# Tuning a minibinder against ribosomal protein eL27

How do you cover a protein surface where greasy side chains sit among arginines and stretches of loop backbone? Burying the first can pay well, but charged and polar groups need partners if they give up their water. That was the problem at this site on large ribosomal subunit protein eL27 from Alveolata.

The structures and binding effects described here were all computed, and none was measured.

Target sequence: MAKFLKYGRVVILLQGRFAGKKAVIVKSSEDGTKDRKFGHVLVAGVERSPKKVTKRMGSKKIQKRTSVKPFIKYVNLNHIMPTRYSVKELCDFKELVKEDKIKNNAKSEVRDTLKKVFVEKYRTINPEEKSASHTKFFFSKLRF

Starting binder, 81 residues: GRRLRKLIELIRDYADFFEEEYGEDEEEVSQFLRIFAKLFRIYGISRDDLEKVDKILEDLNGDELSELARELFRKLREELQ

Here is the predicted structure of the unmutated complex.
């Protein structure tokens, strides 16, 4: 388990408000920190996934359907499920998700920036890249 | 239908993942079963759904579904009881 809980790993949350949602590990603290003495991860995830679009849709409908609602959360290691997927190369999560801004009440600014990046990356998926299936998985809604 | 196929795809994907990374470590599989049970409860997957999956699995050969994946389904039925 621990060897896969590294930067860029896609995980599924198992508890809390975002249970069932997909997220990526931004930072892992396997032995805890002074603030959180249990093993935990900082994740950036997708609360509301973008919808598929067609050629027939107008640009305004496409913009609405490709909207992404991200979230940022510290999560206990026991409340995540690792997947084989990684979006390590999707964007520079270390630069986009800085703990200083999260702790200083600038969390909404970080989410707004993530939203813009996620929308852009979703709309520009290159199907010929090997990473495309990983990116598609990250943005897809888990449904049964 | 689509719901059951997605369940099979998920378990197959994780079975492949475990075979590649853990070599079927028994302790890691057991921990994962508890995690799967939580996920299934979140999405409302019932024992009846898993029993229907069993009929689909009877039509699959060993190349299509690994022994680890079959064991995961078998044990997950027990966890949802």
């Amino acid at each position: 388990m621990a060897k896969f809980l590294k930067y860029g790993r896609v995980v599924i949350l198992l508890q809390g408000r975002f249970a069932g949602k997909k997220a990526v590990i931004v930072k892992s603290s396997e032995d805890g920190t002074k603030d959180r003495k249990f093993g935990h991860v900082l994740v950036a995830g997708v609360e509301r996934s973008p919808k598929k679009v067609t050629k027939r849709m107008g640009s305004k409908k496409i913009q609405k359907r490709t909207s992404v609602k991200p979230f940022i959360k510290y999560v206990n290691l026991n409340h995540i499920m690792p997947t084989r997927y990684s979006v390590k190369e999707l964007c520079d999560f270390k630069e986009l998700v800085k703990e200083d801004k999260i702790k200083n009440n600038a969390k909404s600014e970080v989410r707004d920036t993530l939203k813009k990046v996620f929308v852009e990356k979703y709309r520009t998926i290159n199907p010929e890249e090997k990473s495309a299936s990983h990116t598609k998985f990250f943005f897809s809604k888990l449904r049964f | 239908g689509r719901r059951l196929r997605k369940l099979i795809e998920l378990i197959r994907d994780y079975a492949d993942f475990f075979e590649e990374e853990y070599g079927e470590d028994e302790e890691e599989v057991s921990q994962f079963l508890r995690i799967f049970a939580k996920l299934f409860r979140i999405y409302g997957i019932s024992r009846d759904d898993l029993e229907k999956v069993d009929k689909i699995l009877e039509d699959l050969n060993g190349d299509e579904l690994s022994e680890l994946a079959r064991e995961l389904f078998r044990k997950l039925r027990e966890e949802l009881q």

Each candidate was made from the best design so far, called the incumbent, and compared with it.

## 1. R3K

R3K, in the binder's first helix, was classified as reducing predicted affinity. The change kept the positive charge but traded a guanidinium for an amine. Neither version could be placed reliably on the target, so there were no contacts to explain the result. The starting design remained the incumbent.

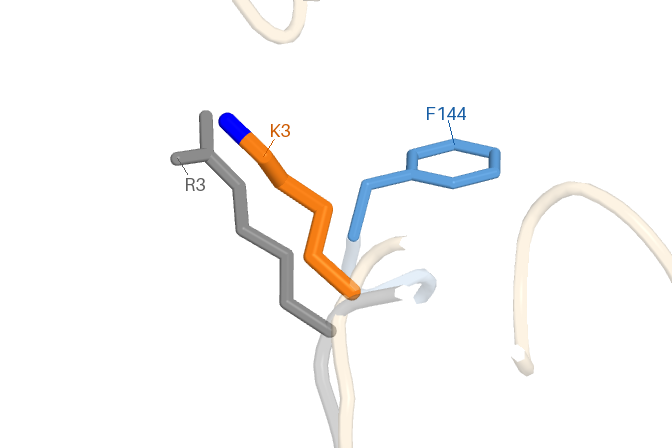
R3K near target F144, with the old side chain in gray, the new one in orange and target residues in blue. These views use one predicted model apiece and draw its polar contacts as dashes; only those that persist from model to model count as bonds in the text.

## 2. Y43F

The Y43F variant looked like a better binder than the incumbent in the predictions, and it took over. The binder now had a well-defined position, with F43 of its second helix against target G20, L142 and F144. Removing the hydroxyl plausibly let the ring enter this nonpolar patch without burying an unpaired polar group.

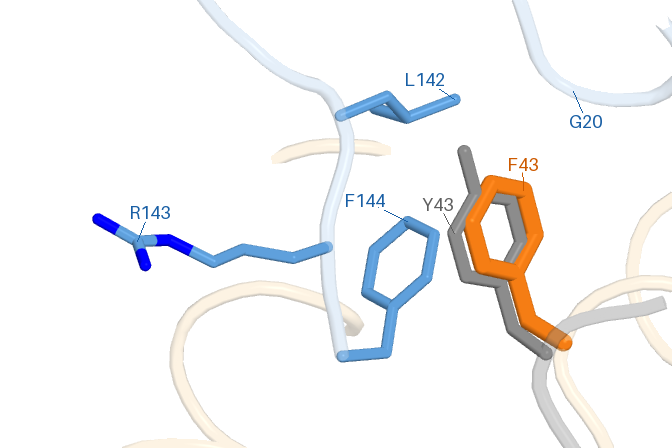
Y43F with target G20, L142, R143 and F144.

## 3. F32Q

With F32Q, the binder was predicted to bind much less tightly, and the change was dropped. F32, in the second helix, had rested on target M1 and P82, and with glutamine there the model found no dependable arrangement. At this stage the interface probably relied on that ring's hydrophobic contact.

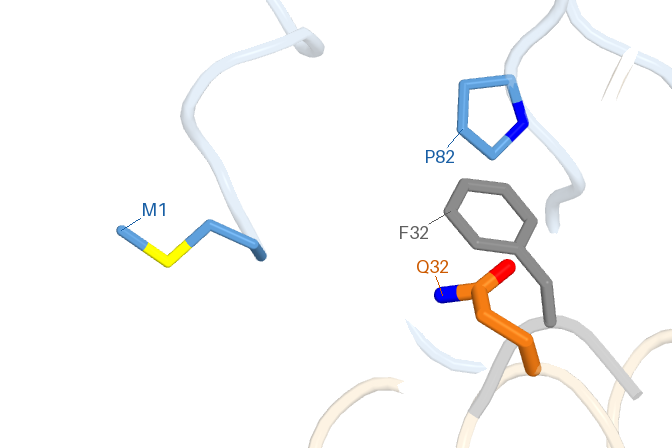
F32Q with target M1 and P82.

## 4. L7I/F32Q/I35K

The complex with L7I/F32Q/I35K was predicted to be far tighter, and all three changes were kept. In the second helix, I35 had touched target M1, L14 and M81. K35 instead lay along target L14 and N78 and hydrogen-bonded to the backbone of L77 and I80. Lysine suits such a spot, with a hydrocarbon stem for packing and an amine for backbone carbonyls.

Binder I7 touched target F144 as leucine had, while Q32 only grazed target P82. Binder F17 also gained target P82, and binder L39 gained target I12 and L142. Since F32Q alone had hurt, its partners apparently more than compensated. K35 was the tempting explanation, but it was never tested alone.

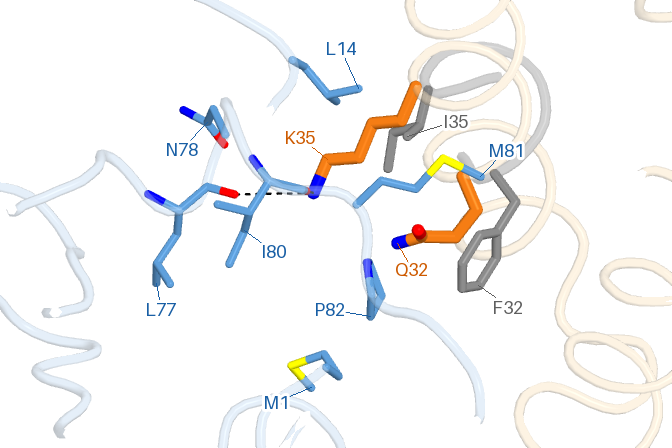
I35K and F32Q with target M1, L14, L77, N78, I80, M81 and P82.

## 5. K6R

Honestly, K6R looked like a wash for predicted binding, so the incumbent stayed. In the first helix, the arginine kept the lysine's contact with target F144 and added one with target R143. That also brought two positive charges together, which may have cancelled the extra packing.

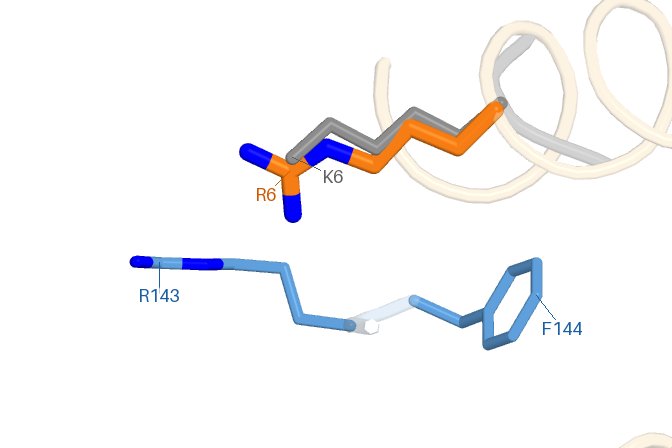
K6R beside target R143 and F144.

## 6. K6F/Y14W/L39S

K6F/Y14W/L39S was classified as strongly reducing predicted affinity and was discarded. The binder no longer settled into a credible position. Its K6 had touched target F144, and its Y14, also in the first helix, had lain on target M81 while hydrogen-bonding to the P82 backbone. Binder L39, in the second helix, had covered target I12, L14, M81 and L142.

Tryptophan could not reproduce the hydroxyl's geometry, and serine was small and polar for that greasy cluster. Either could have contributed, as could K6F.

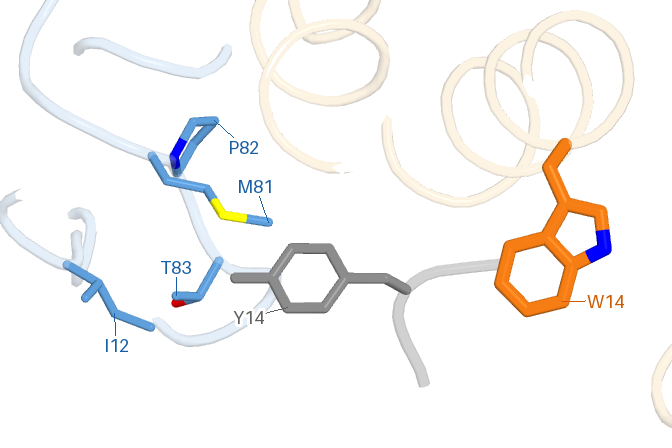
Y14W, overlaid on the incumbent's pose, with target I12, M81, P82 and T83.

## 7. K6R/S30A/F36I

The K6R/S30A/F36I variant looked like a better binder in the predictions and became the incumbent. R6 again met target R143 and F144. In the second helix, I36 kept the contact F36 had made with target M81, and position 30 had no lasting target contact either way. Binder Y14 added packing against target P82.

K6R had been neutral alone, which pointed toward the other changes or the combination. Alanine may have steadied the helix, or isoleucine may have fitted better.

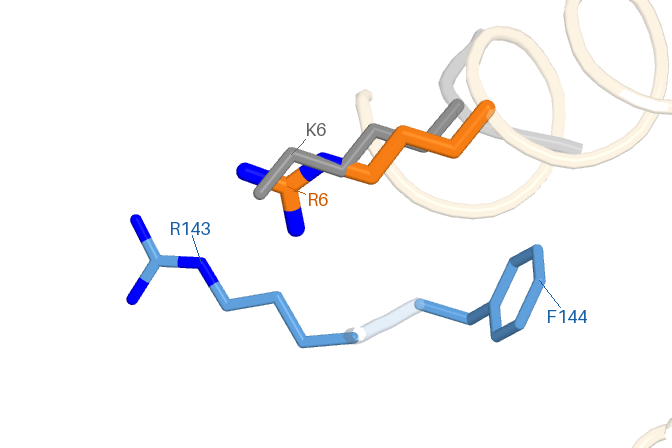
K6R with target R143 and F144.

## 8. Y14H/K35E/F43E

With Y14H/K35E/F43E, the binder was expected to bind far less tightly, and the set was rejected. No reliable binding mode survived. E35 put a negative charge where lysine had donated hydrogen bonds to the backbone of target L77 and I80. E43 replaced the ring against target G20, L142 and F144 with a carboxylate, and H14 shortened the side chain reaching target P82. All three were plausible culprits.

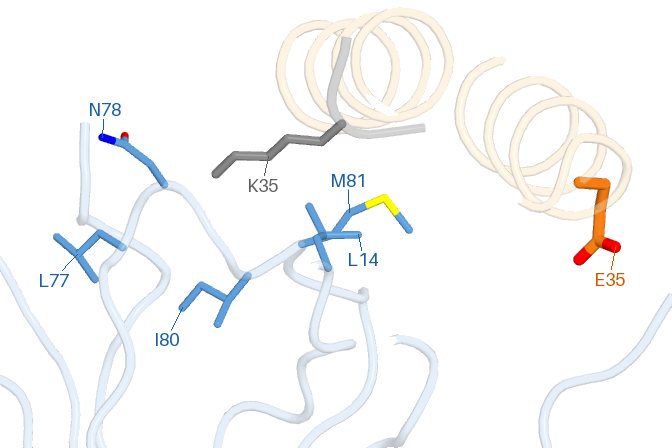
K35E, overlaid on the incumbent's pose, with target L14, L77, N78, I80 and M81.

## 9. E21N

The modelled complex with E21N was about as tight as before, and the change was not adopted. Both side chains touched target F4 from the binder's first helix. In this background, that contact seemed to need neither the charge nor the extra length of glutamate.

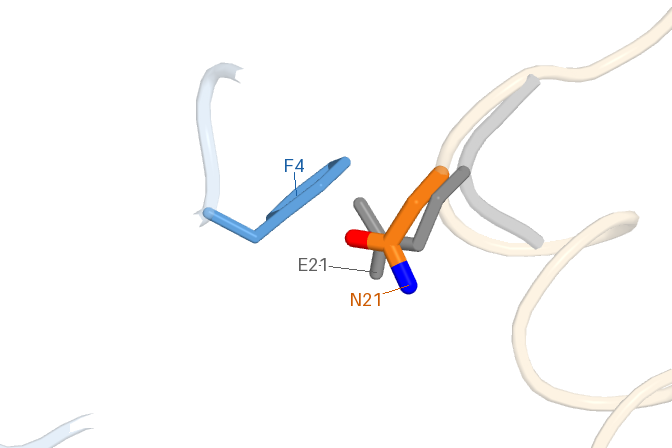
E21N next to target F4.

## 10. L39N

Frankly, L39N looked like a big step backward for predicted binding, and it was dropped. This single change left the binder without a convincing placement. Leucine had nestled among target I12, L14, M81 and L142. Asparagine is similar in size, so the likely trouble was polarity: its amide would shed water and find only nonpolar side chains in return.

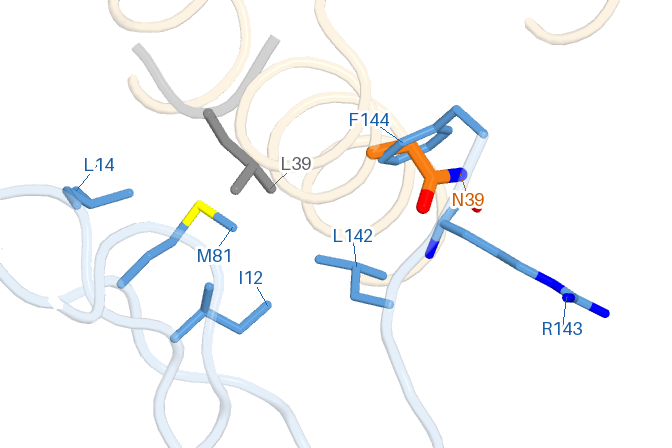
L39N, overlaid on the incumbent's pose, with target I12, L14, M81, L142, R143 and F144.

## 11. R3K/K38R/L39N

R3K/K38R/L39N was classified as sharply reducing predicted affinity, and the incumbent stood. Binder R3 had touched target F144, while binder K38, in the second helix, had lain on target L14 and hydrogen-bonded to Q15. Both changes preserved charge, yet the binder's position was again unresolved. L39N had done as much alone, so this said little about the other two beyond their failure to rescue it.

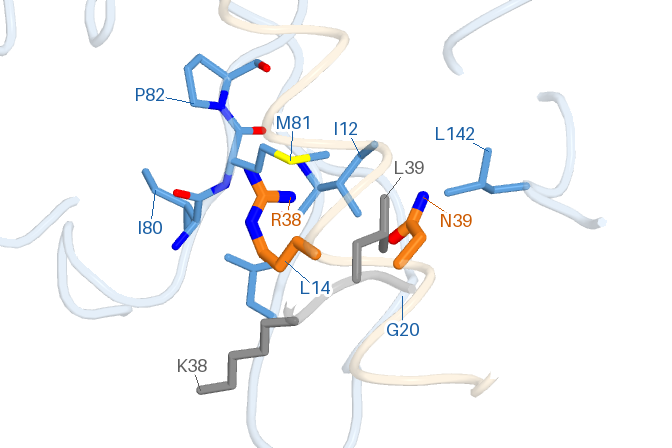
L39N and K38R, overlaid on the incumbent's pose, with target residues including I12, L14, M81 and L142.

## 12. Y14Q/Y22L/G62P

The Y14Q/Y22L/G62P variant was predicted to bind better than the incumbent and replaced it. Q14 gave up the tyrosine's packing on target P82 but retained both the M81 contact and the hydrogen bond to the P82 backbone, so an aromatic ring was evidently not required. L22, in the first helix, touched target F4 as tyrosine had. P62 made no persistent target contact but may have stiffened its loop.

Binder D13 traded a salt bridge with target R84 for packing and a hydrogen bond with Y85. Binder D16 gained packing on target R84, and binder I42 left target A19. No single change could claim the gain.

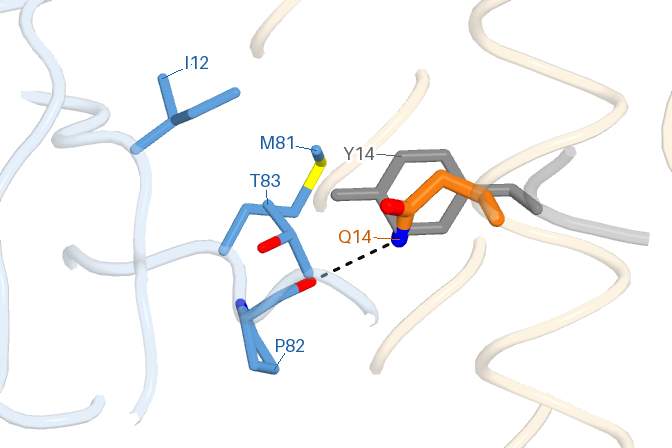
Y14Q with target I12, M81, P82 and T83.

## 13. Q14R/E20D/Q32G

With Q14R/E20D/Q32G, the binder was computed to bind much less tightly, and the changes were discarded. The model could no longer seat it with confidence. R14 brought bulk and charge to the spot by target M81 and P82. D20 shortened the first-helix acid that had paired with target R84. G32 removed a side chain touching target P82 and may have loosened the second helix. Their shares could not be separated.

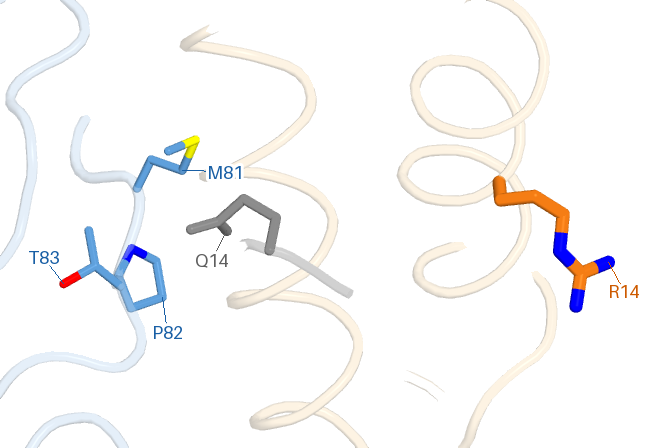
Q14R, overlaid on the incumbent's pose, with target M81, P82 and T83.

## 14. F17N/E21D/K38H

The complex with F17N/E21D/K38H was predicted to be looser, so the incumbent stayed. Binder F17, in the first helix, had spanned target F4, P82, T83 and R84. N17 lost the P82 packing but hydrogen-bonded to that residue's backbone and to target R9. D21 lost both of the glutamate's contacts, with target F4 and, in this incumbent, a salt bridge to R9. H38 stayed on target L14 but bonded to its backbone instead of Q15.

Binder E20 also lost its salt bridge to target R84, while D13 regained one. The new polar contacts apparently did not repay the losses.

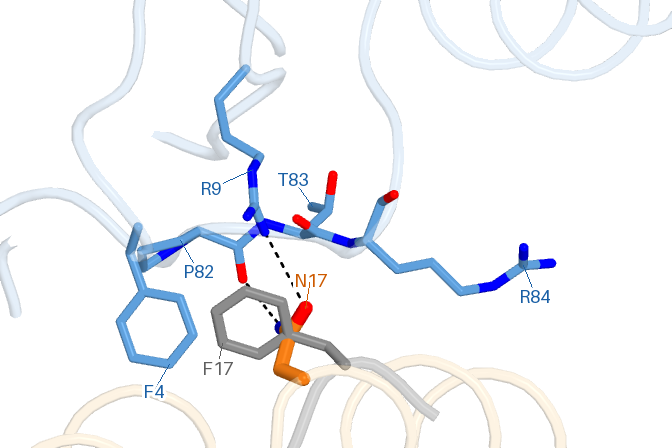
F17N with target F4, R9, P82, T83 and R84.

## 15. E21A/L39Q/F40Y

Honestly, E21A/L39Q/F40Y looked like a major setback for predicted binding, and it was rejected. No trustworthy pose remained. A21 could not pair with target R9, and Y40 added a hydroxyl to a second-helix ring that had only brushed target F144. Q39 put another amide among target I12, L14, M81 and L142, making it the leading suspect given L39N.

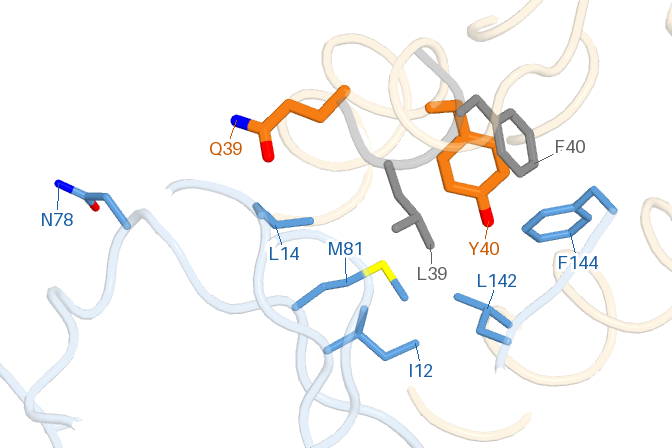
L39Q and F40Y, overlaid on the incumbent's pose, with target I12, L14, N78, M81, L142 and F144.

## 16. R3Y/F17W/Q32M

R3Y/F17W/Q32M was classified as greatly reducing predicted affinity and was not kept. Y3 added target R143 to the F144 contact, W17 touched the same target residues as phenylalanine, and M32 reached target M1 and F4 as well as P82. Binder L10 and Q14 also gained contacts, but binder R6 lost target R143 and binder I7 lost target F144. The bulkier rings may have shifted the first helix, though the contacts did not explain so large a drop.

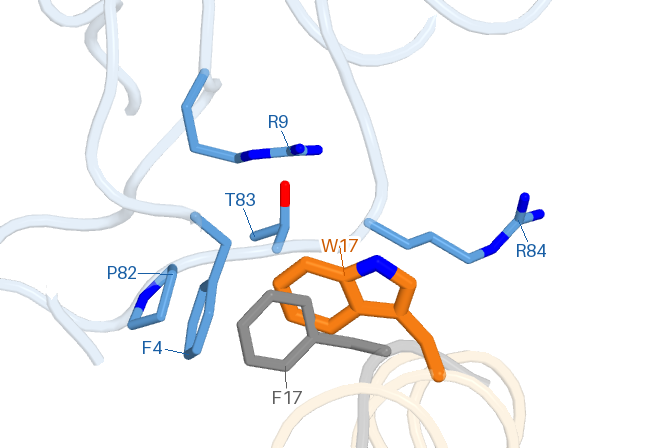
F17W with target F4, R9, P82, T83 and R84.

## 17. K38P

The K38P variant looked like a much worse binder in the predictions and was dropped. Proline lost the lysine's packing on target L14 and its hydrogen bond to Q15. Lacking a backbone NH, it probably also distorted the second helix right beside binder L39. Further away, binder D16 lost its salt bridge to target R84, and a few new packing contacts did not make up the difference.

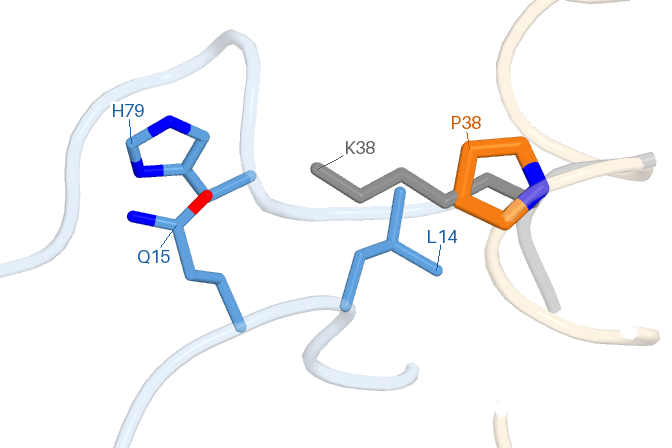
K38P with target L14, Q15 and H79.

## What this target wants

The best design was candidate 12, predicted to bind far better than the start and with a confidently modelled interface. It carried K6R/L7I/Y14Q/Y22L/S30A/F32Q/I35K/F36I/Y43F/G62P.

Final sequence: GRRLRRIIELIRDQADFFEEELGEDEEEVAQQLRKIAKLFRIFGISRDDLEKVDKILEDLNPDELSELARELFRKLREELQ

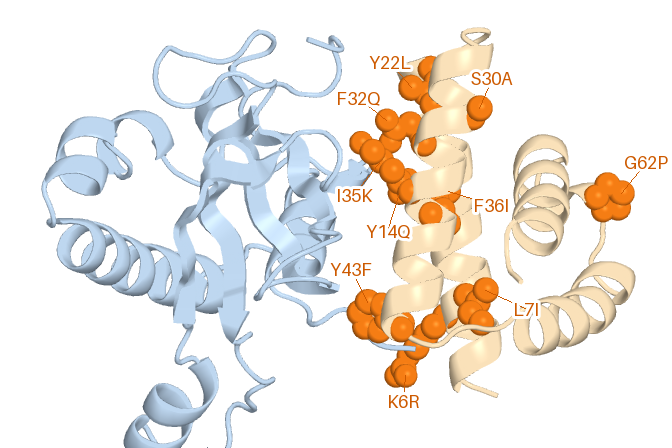
The final complex, with the target in pale blue, the binder in pale orange and side chains that differ from the start as orange spheres.

The predictions favored a hydrophobic center on the binder's second helix: leucine at 39 against target I12, L14, M81 and L142, and phenylalanine rather than tyrosine at 43 against target G20, L142 and F144. Both preferences rested on single changes. Binder R3, R6, I7 and L10 also gathered around target F144, and F17 covered the patch by target F4 and P82.

Around that center, the favored design offered hydrogen-bond donors to the target's backbone, K35 to L77 and I80 and Q14 to P82, while binder K38 reached target Q15. Binder D16 and E20 paired with target R84, and binder E21 with target R9. Most of these roles were inferred from contacts or grouped changes, so they were less certain.

The predictions most clearly disfavored a polar residue at binder position 39 and proline at 38. Sets that put acids at 35 and 43, or larger rings at 3 and 17, also fared badly. Finally, they disfavored removing the ring at binder position 32 on its own, and accepted glutamine there once other changes came with it.